Student: The target is UPF0235 protein DD725_08805, a bacterial protein, and the sequence here may be only one domain of it. The binder is a 70-residue minibinder.

Target sequence: MTNSNSSKSKLPFLTEGKDGIVLKLYIQPRASKNEIAGIHDNSALKIRLTSPPVDGAANSACIKFLAAILGIRKNQIEITVGQKSRVKLVQITGRLLEEVENSLLEYL

Starting binder sequence: QMRAVKALSARFSRAIRNGADNKEVSEFAEEFEKLVDRAERQSLEEYREVERMYLNQVSAFMLAKAEEAQ

Computed backbone of the complex, before any changes:
């Protein structure tokens, strides 16, 4: 199949929403270290977290890790969908799409 | 069982078309998680197919929300 280039973002897991940037994640818990682990299924940013897969621990670890990666505060990051799920949508405020793209590309 | 996965996917798609909010989509994601876990115990091929359908539905919602922002 030929590739489609109809997305506004360079990355398949990022888009600009009304209230900020929307980032799609695939979470792998119980890992040996916190890290960006590439792109899962050409669809989601894969993140490994050391935390267990319980709601509060994994979600807090996810937000803290992203804040550090993007150089922003935790209150600029909210899990909007999938709080109890391995696939999550996250809203990021106070950054441009290109800034988030460039920051994440450094780890891919 | 792929019949259950296809039924959930159709319900998810319909909910997105009807303007589902974050809470509704999260509930669909939780249902999908159960089906992915079940598929994983059965076979790698089934796991990959169910997970792909799940990721596609979340992407569809993400794009629908982006279109509302335009």
């Amino acid at each position: 199949m030929t590739n489609s280039n109809s997305s506004k973002s360079k990355l398949p897991f990022l888009t600009e929403g009304k209230d900020g940037i929307v980032l799609k994640l695939y979470i792998q818990p119980r890992a040996s270290k916190n890290e960006i682990a590439g792109i899962h299924d050409n669809s989601a940013l894969k993140i490994r977290l050391t935390s267990p897969p319980v709601d509060g621990a994994a979600n807090s670890a996810c937000i803290k890790f992203l804040a550090a990666i993007l150089g922003i505060r935790k209150n600029q990051i909210e899990i909007t969908v999938g709080q109890k799920s391995r696939v999550k949508l996250v809203q990021i405020t106070g950054r441009l799409l290109e800034e988030v793209e460039n920051s994440l590309l450094e780890y891919l | 069982q792929m019949r259950a996965v296809k039924a959930l996917s159709a319900r998810f798609s319909r909910a997105i078309r009807n303007g589902a909010d974050n809470k509704e989509v999260s509930e669909f994601a939780e249902e999908f998680e159960k089906l992915v876990d079940r598929a994983e115990r059965q076979s790698l091929e089934e796991y990959r197919e169910v997970e792909r359908m799940y990721l596609n539905q979340v992407s569809a919602f993400m794009l629908a929300k982006a279109e509302e922002a335009q």

What does the binding site look like?

Tutor: It is mostly strand, with loops at its edges. One part runs from the target's Phe13 to Tyr26, another from Thr80 to Leu89, and His40, Asp41 and Ser43 sit alongside. Greasy residues such as Leu14, Val22, Val81, Val87 and Leu89 lie among basic ones: Lys18, Lys24, Lys84 and Arg86. The binder covers this with two helices. Helix 2 lies mainly along Thr80 to Arg86, while helix 3 reaches the Phe13 to Lys24 stretch, the residues near Asp41, and Val87 and Leu89.

Student: How far can we trust what follows?

Tutor: Every structure and every binding result we discuss is computed, not measured, so whether any of these designs really binds is unknown. The template is the best design so far, and each trial is compared with it.

Student: Trial 1 starts from the original binder and pairs Glu33 to Trp, in helix 2, with Ala69 to His, near the end of helix 3. Does this pair of substitutions tend to improve or spoil binding?

Tutor: It is predicted to spoil it, by a large margin, so the template stays. The binder's Glu33 touches the target's Ser85 and Arg86, with a salt bridge to Arg86 and a hydrogen bond to its backbone. Ala69 rests against Gly17 and Lys18. With both changes, the model finds no placement it trusts. Trp cannot replace Glu's negative charge beside Arg86, which may contribute, but the trial cannot separate the two substitutions.

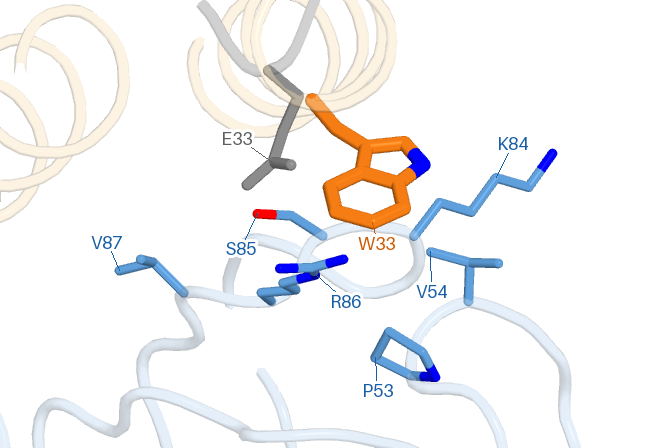
Glu33 to Trp, with the old side chain gray, the new one orange and target residues including Lys84, Ser85 and Arg86 blue. Each close-up shows one of several predicted models, with close polar atoms joined by dashes; the text counts only contacts that most of the models share.

Student: Trial 2 makes one substitution, Ser26 to His, in helix 2. How would this version's affinity compare with the template's?

Tutor: Much lower, according to the prediction, and the template is unchanged. The binder's Ser26 hydrogen-bonds to the target's Gln83 and to the backbone of Gly82. The model cannot place His26 reliably, so its contacts are unknown. His is much bulkier than Ser, and my inference is that this small polar spot lacks room for it.

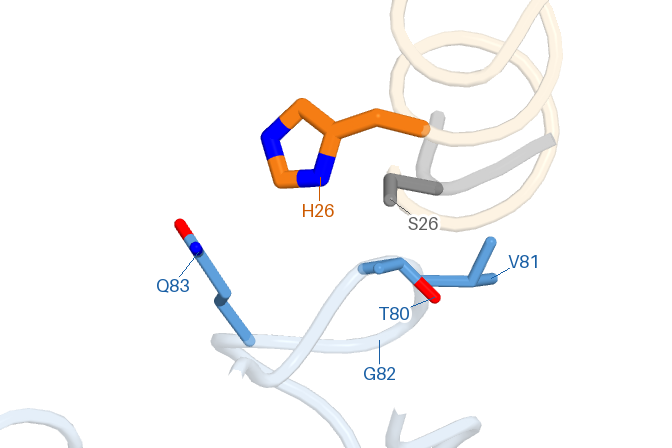
Ser26 to His beside the target's Thr80, Val81, Gly82 and Gln83.

Student: Trial 3 changes two helix 3 residues, Glu51 to Asp and Leu55 to Ser. If we make both, do we lose affinity?

Tutor: No, the model expects a gain, a plain one, and this pair becomes the new template. Glu51 had hydrogen bonds to the target's Tyr26 and His40. Asp51 loses them and sits near Asp41, a like charge, which looks unhelpful. At 55, Leu touched Lys24, Asp41, Ser43 and Val87. Ser keeps the backbone hydrogen bond to Lys24 and adds one from its side chain. Elsewhere, the binder's Glu40 gains a salt bridge with Arg86 and its Tyr54 gains hydrogen bonds to Ser85 and the backbone of Val87, while Glu33 loses its contacts with Arg86 except the salt bridge. Ser's polarity beside Lys24 may help, but the pair was only tested together.

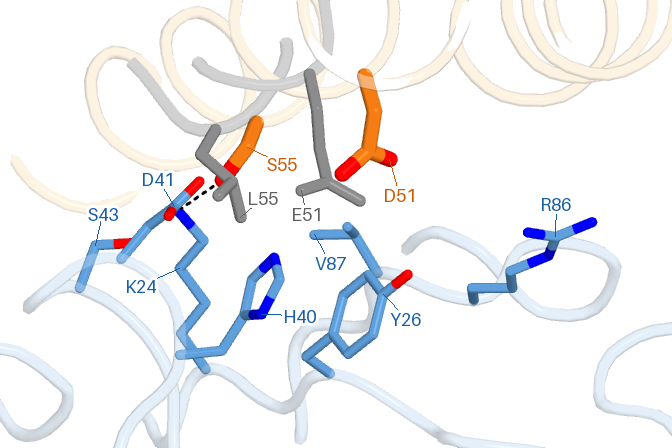
Leu55 to Ser and Glu51 to Asp, with the target's Lys24, Tyr26, His40, Asp41 and Ser43 among the residues drawn.

Student: Trial 4 puts Ser59 to Glu, in helix 3, onto that new template. Gain, loss or no change?

Tutor: Loss, and a large one in the prediction. The template stays. Ser59 hydrogen-bonds to the target's Lys24, and Glu59 swaps that for a salt bridge with the same lysine. On paper that looks like a fair trade. The only listed cost is elsewhere, where the binder's Tyr54 drops its hydrogen bond to the backbone of Val87. These contacts do not really explain so large a fall.

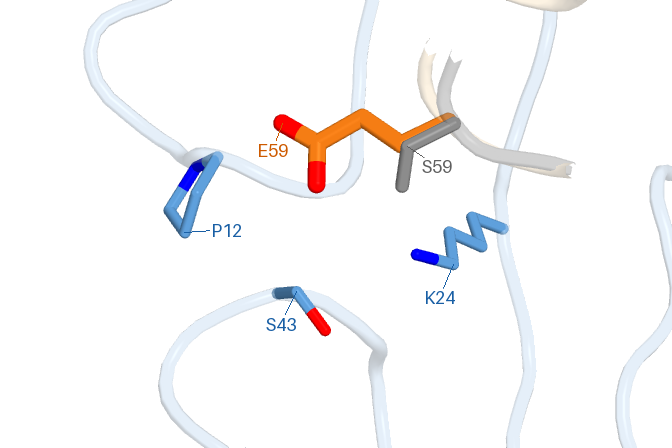
Ser59 to Glu near the target's Pro12, Lys24 and Ser43.

Student: Trial 5 combines Glu30 to Lys, in helix 2, with Ser55 to Trp, in helix 3. Do these substitutions tend to improve or spoil binding?

Tutor: They are predicted to spoil it badly, and the template is kept. Glu30 lies against the target's Lys84, and Ser55 bonds to Lys24 through both backbone and side chain. The modelled complex is too uncertain to show what replaces those contacts. Lys30 would set a positive charge near Lys84, and Trp55 would put a large ring where a small polar residue sits. Either could do harm, and the trial does not say which does.

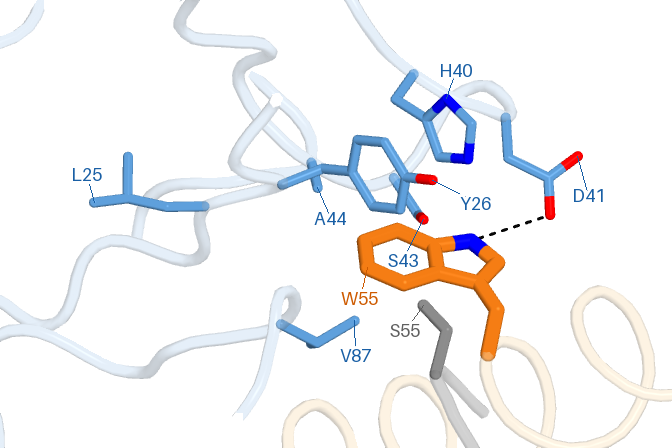
Ser55 to Trp, with the target's Lys24, His40, Asp41, Ser43 and Val87 among the residues drawn.

Student: Trial 6 takes Asp51 to Leu and Ala66 to Leu, both in helix 3. How would the affinity compare with the template's?

Tutor: Far lower, as modelled, so nothing carries forward. Asp51 sits near the target's Asp41, and Ala66 touches Thr15. Removing a like charge might have seemed helpful, yet the model loses its confident placement of the binder. Leu66 is bulkier than Ala and may crowd Thr15, but the fall cannot be assigned to either substitution.

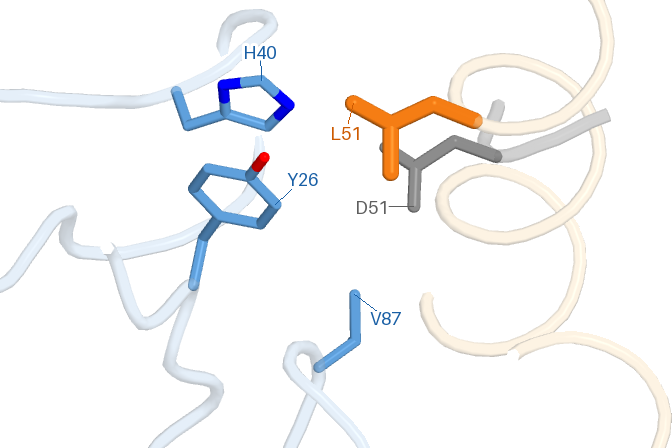
Asp51 to Leu near the target's Tyr26, His40 and Val87.

Student: Trial 7 changes Tyr54 to Leu and Leu63 to Gln, again in helix 3. If we make both, do we lose affinity?

Tutor: No, a large gain is predicted, and both enter the template. Tyr54 touches the target's Ser85 and Val87, with hydrogen bonds to Ser85 and to the backbone of Val87. Leu54 keeps only the contact with Val87. Residue 63 has no steady target contact before or after. The binder's Glu33 also regains its hydrogen bond to the backbone of Arg86. Leu suits a greasy neighbor like Val87, but that is an inference, and the share owed to Gln63 is unknown.

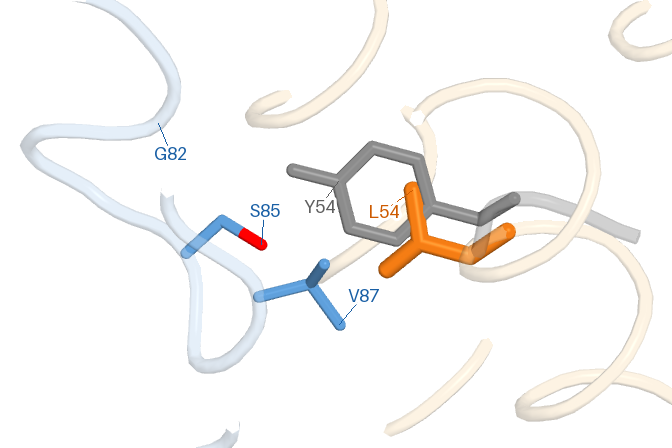
Tyr54 to Leu beside the target's Gly82, Ser85 and Val87.

Student: Trial 8 is a single substitution in helix 2, Glu33 to Gln. Gain, loss or no change?

Tutor: Gain, a plain one by the model's ranking, and Gln33 joins the template. Glu33 has a salt bridge with the target's Arg86, hydrogen bonds to Ser85 and the backbone of Arg86, and contact with both residues. Gln33 keeps everything except the salt bridge. The binder's Asp37 and Glu40 also pair with Arg86, so the charge at 33 may be dispensable. That would explain why losing it is tolerated, though not why the ranking rises.

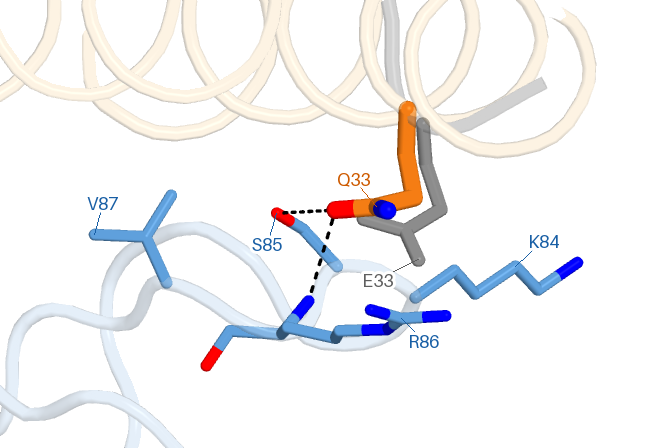
Glu33 to Gln beside the target's Lys84, Ser85, Arg86 and Val87.

Student: Trial 9 pairs Ala29 to Val, in helix 2, with Met62 to Gln, in helix 3. Does the pair tend to improve or spoil binding?

Tutor: It is predicted to do neither, so the template stays. Ala29 has only a slight contact with the target's Ser85, while Val29 reaches Val81. Met62 covers Leu14, Thr15, Val22, Lys24 and Leu89. Gln62 gives up Leu14 and Lys24 but gains hydrogen bonds to Thr15 and to the backbones of Phe13 and Val22. Gains and losses may offset each other, though the pair alone cannot show how each substitution behaves.

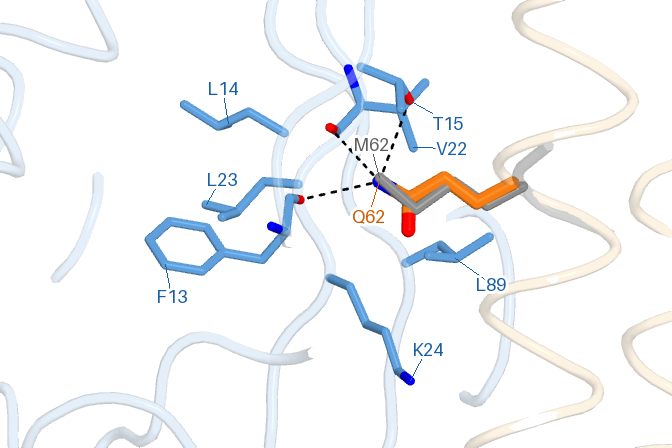
Met62 to Gln, with the target's Phe13, Leu14, Thr15, Val22, Lys24 and Leu89 among the residues drawn.

Student: Trial 10 makes Arg52 to Lys and Gln63 to Met, both in helix 3. How would this version's affinity compare?

Tutor: Much lower than the template's, in the prediction, so neither is kept. Arg52 touches the target's Asp41 and forms a salt bridge with it. Lys52 still touches Asp41, but the salt bridge is gone, even though Lys is also positive. Met63 gains a contact with Thr15. Losing the salt bridge is a plausible cause, with the caveat that Met63 changes at the same time.

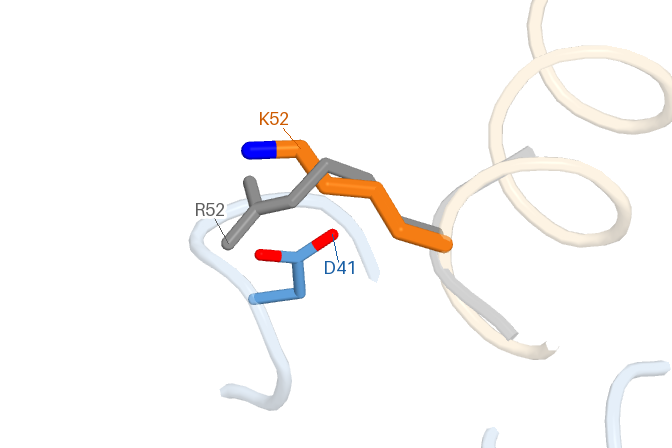
Arg52 to Lys beside the target's Asp41.

Student: Trial 11 changes two helix 2 residues, Val25 to Ile and Glu40 to Trp. Do we lose affinity?

Tutor: Yes, the model expects a large fall, and the template holds. Val25 lies against the target's Val81, and Glu40 forms a salt bridge with Arg86. No trustworthy placement emerges for the new pair. Trp40 cannot make that salt bridge, which is the likelier problem, since Val to Ile is a mild change. The pairing leaves this unproven.

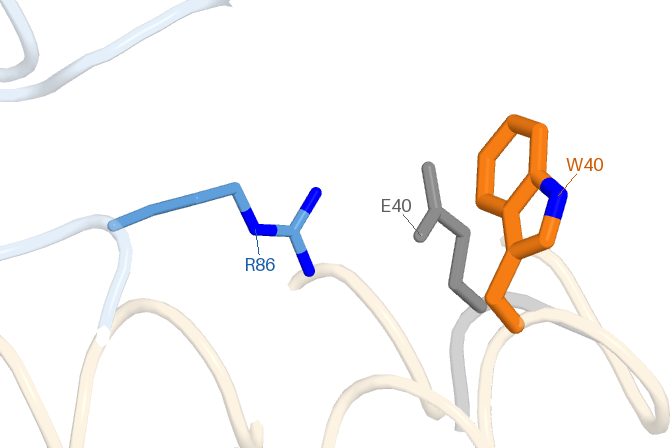
Glu40 to Trp beside the target's Arg86.

Student: Trial 12 tests Ala29 to Val by itself. Gain, loss or no change?

Tutor: No change worth counting is predicted, and the template keeps Ala29. Val29 again reaches the target's Val81. Around it, the binder's Glu30 exchanges its salt bridge with Lys84 for hydrogen bonds to the backbones of Gln83 and Lys84, Ser26 touches Val81, and Gln33 loses its contact with the side of Arg86. The new greasy contact may simply be balanced by those shifts.

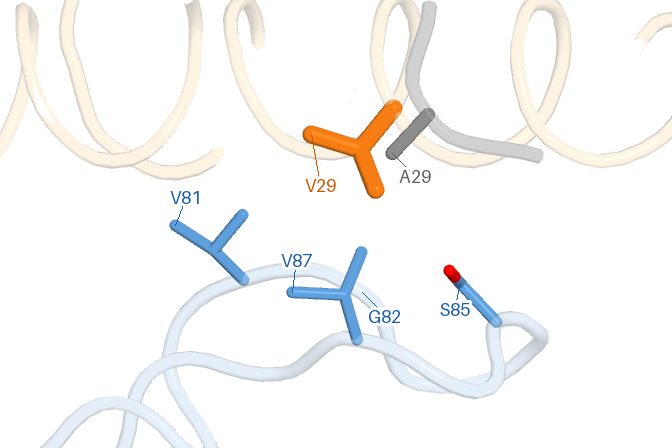
Ala29 to Val beside the target's Val81, Gly82, Ser85 and Val87.

Student: Trial 13 tests the other half, Met62 to Gln alone. Does it tend to improve or spoil binding?

Tutor: It is predicted to spoil it, by a lot, so Met62 stays. The direct changes match those in trial 9: contact with the target's Leu14 and Lys24 is lost, and the same hydrogen bonds appear. Here the binder's Asp37 also loses its salt bridge with Arg86, while Asp51 touches Tyr26. Gln is a poorer match than Met for a greasy patch, but the contacts do not explain why adding Val29 brings the result back level.

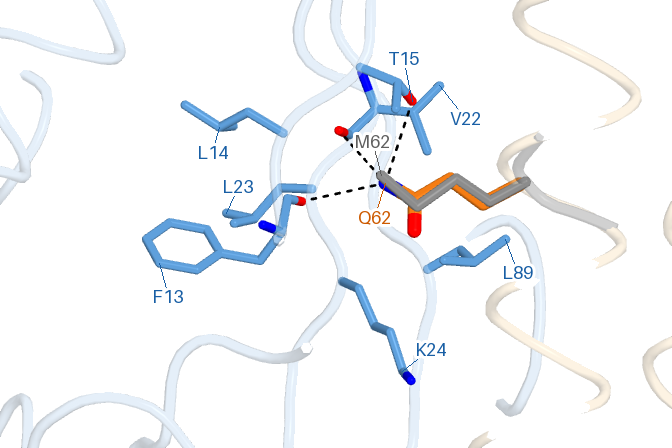
Met62 to Gln alone, with the target's Phe13, Leu14, Thr15, Val22 and Leu89 among the residues drawn.

Student: Trial 14 places two histidines in helix 2, Ser26 to His and Ala29 to His. How would the affinity compare with the template's?

Tutor: Far lower, as computed, and the template is unchanged. Ser26 still hydrogen-bonds to the target's Gln83 and the backbone of Gly82, and Ala29 lies near Ser85. The model cannot settle where the double variant sits. Trial 2 already has His26 alone doing badly, so bulk at 26 is a reasonable suspect. What His29 adds is unclear.

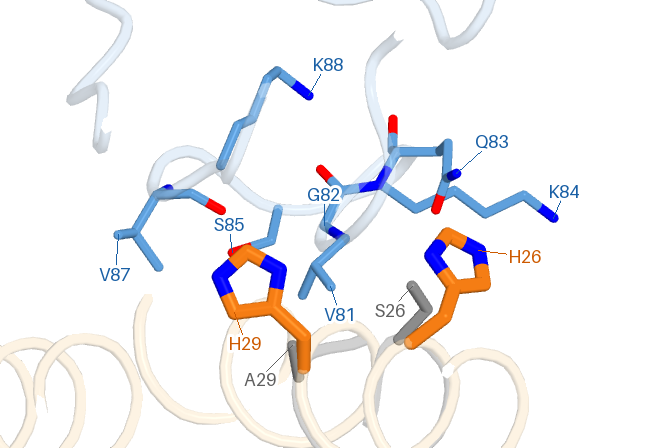
Ser26 to His and Ala29 to His, laid onto the earlier design's pose, near the target's Val81, Gly82, Gln83 and Ser85.

Student: Trial 15 changes Leu54 to Val and Ser55 to Leu, in helix 3. Do we lose affinity?

Tutor: Yes, and heavily, the model predicts. The template keeps both residues. Leu54 touches the target's Val87, and Ser55 hydrogen-bonds to Lys24 and Ser43. The new contacts cannot be read with confidence. Leu55 cannot make Ser's side-chain hydrogen bonds, and Val54 is smaller than Leu, so either might cost something.

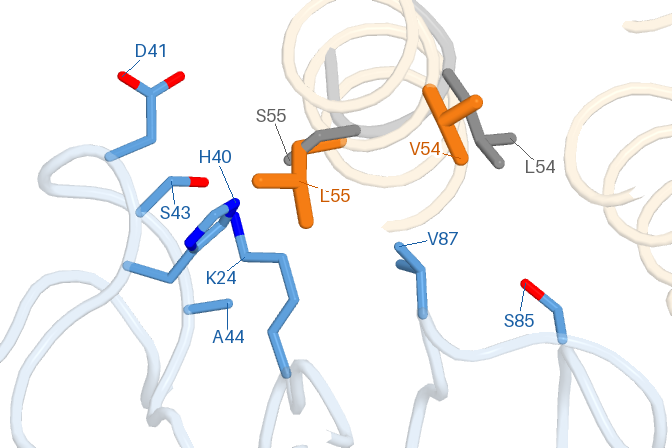
Ser55 to Leu and Leu54 to Val, with the target's Lys24, Asp41, Ser43 and Val87 among the residues drawn.

Student: Trial 16 joins Ala29 to Gln, in helix 2, with Arg52 to Ile, in helix 3. Gain, loss or no change?

Tutor: Loss, a large one in the prediction, so the template stands. Gln29 gains hydrogen bonds to the target's Ser85 and the backbones of Gly82 and Val87. Ile52, however, loses Arg52's salt bridge with Asp41 and nearly all contact with it. The binder's Tyr47, Asp51 and Phe61 also lose contacts, with Tyr26, His40 and Val81 respectively. An uncharged residue opposite Asp41 is a likely weakness, though Gln29 cannot be cleared.

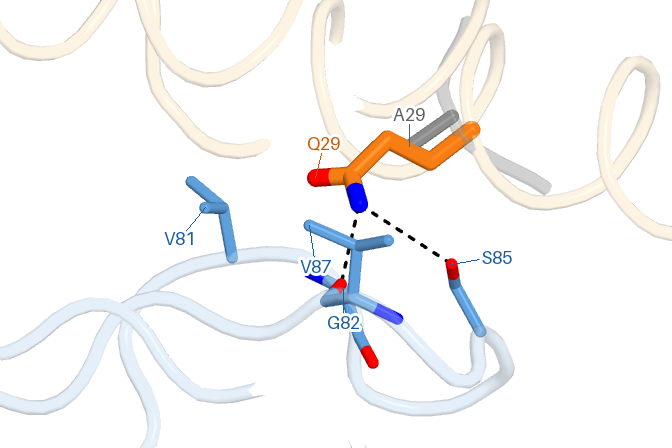
Ala29 to Gln beside the target's Val81, Gly82, Ser85 and Val87.

Student: Trial 17 is Asn22 to Phe, in helix 2. Does it tend to improve or spoil binding?

Tutor: It is predicted to spoil it severely, and Asn22 remains. Asn22 touches the target's Thr80 and Val81, while Phe22 keeps only Thr80. The binder's Met62 gains a contact with Phe13, which evidently does not compensate. Phe's larger, nonpolar ring seems to fit this edge less well than Asn.

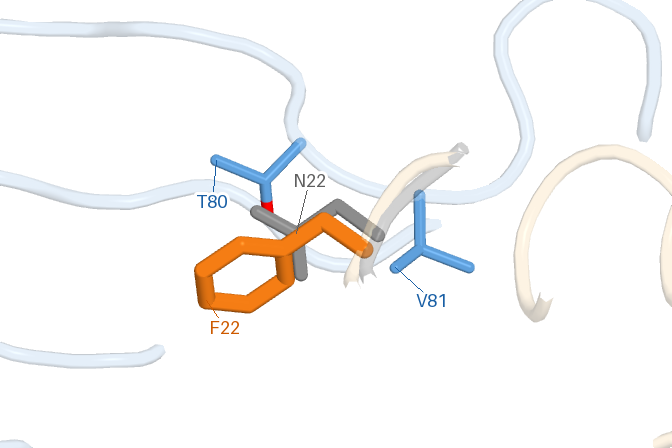
Asn22 to Phe beside the target's Thr80 and Val81.

Student: Which design is best overall?

Tutor: The template set in trial 8. It differs from the starting binder by Glu33 to Gln, Glu51 to Asp, Tyr54 to Leu, Leu55 to Ser and Leu63 to Gln, and its predicted binding is far better than the start's.

Final binder sequence: QMRAVKALSARFSRAIRNGADNKEVSEFAEEFQKLVDRAERQSLEEYREVDRMLSNQVSAFMQAKAEEAQ

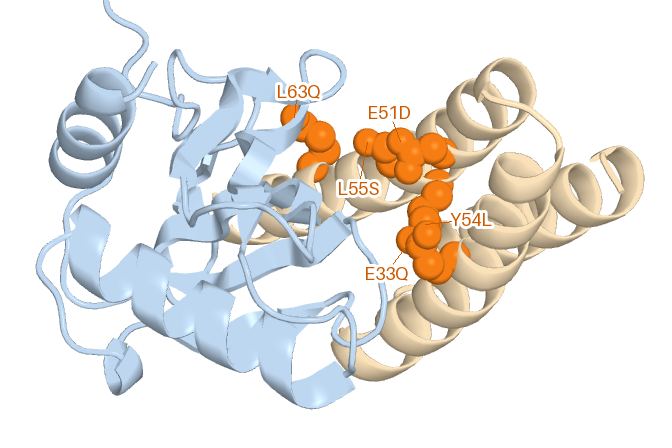
The whole final complex, with the target pale blue, the binder pale orange and the side chains that differ from the start shown as orange spheres.

Student: So what does this target want from a binder?

Tutor: The predictions favor matching each patch in size and character. Along the target's Thr80 to Gln83, they favor small or modest residues: Ser26, where His fails even alone, and Asn22, where Phe does. Position 29 tolerates Ala or Val.

Around Arg86, they favor Gln33 for its hydrogen bonds, with acidic Asp37 and Glu40 supplying charge. Trp at 33 or 40 fares badly, though only in pairs. Near Lys84, an acidic Glu30 makes sense, and Lys there is suspect but not isolated.

At Lys24, Ser59 is favored over Glu, despite the salt bridge Glu makes. Ser55 looks better than Leu or Trp, but every test there came with a partner. Opposite Asp41, Arg52 appears valuable, since Lys and Ile both lose the salt bridge, again in pairs.

For the greasy surface, Leu54 against Val87 and Met62 over Leu14, Val22 and Leu89 are favored. Gln62 is costly alone yet level beside Val29, so that lesson carries doubt. Asp51 is the least explained choice: it came in with Ser55, and Leu was tried there only alongside Leu66.

Above all, avoid bulky rings in small polar spots, and do not assume that an added contact, or even a salt bridge, means stronger predicted binding.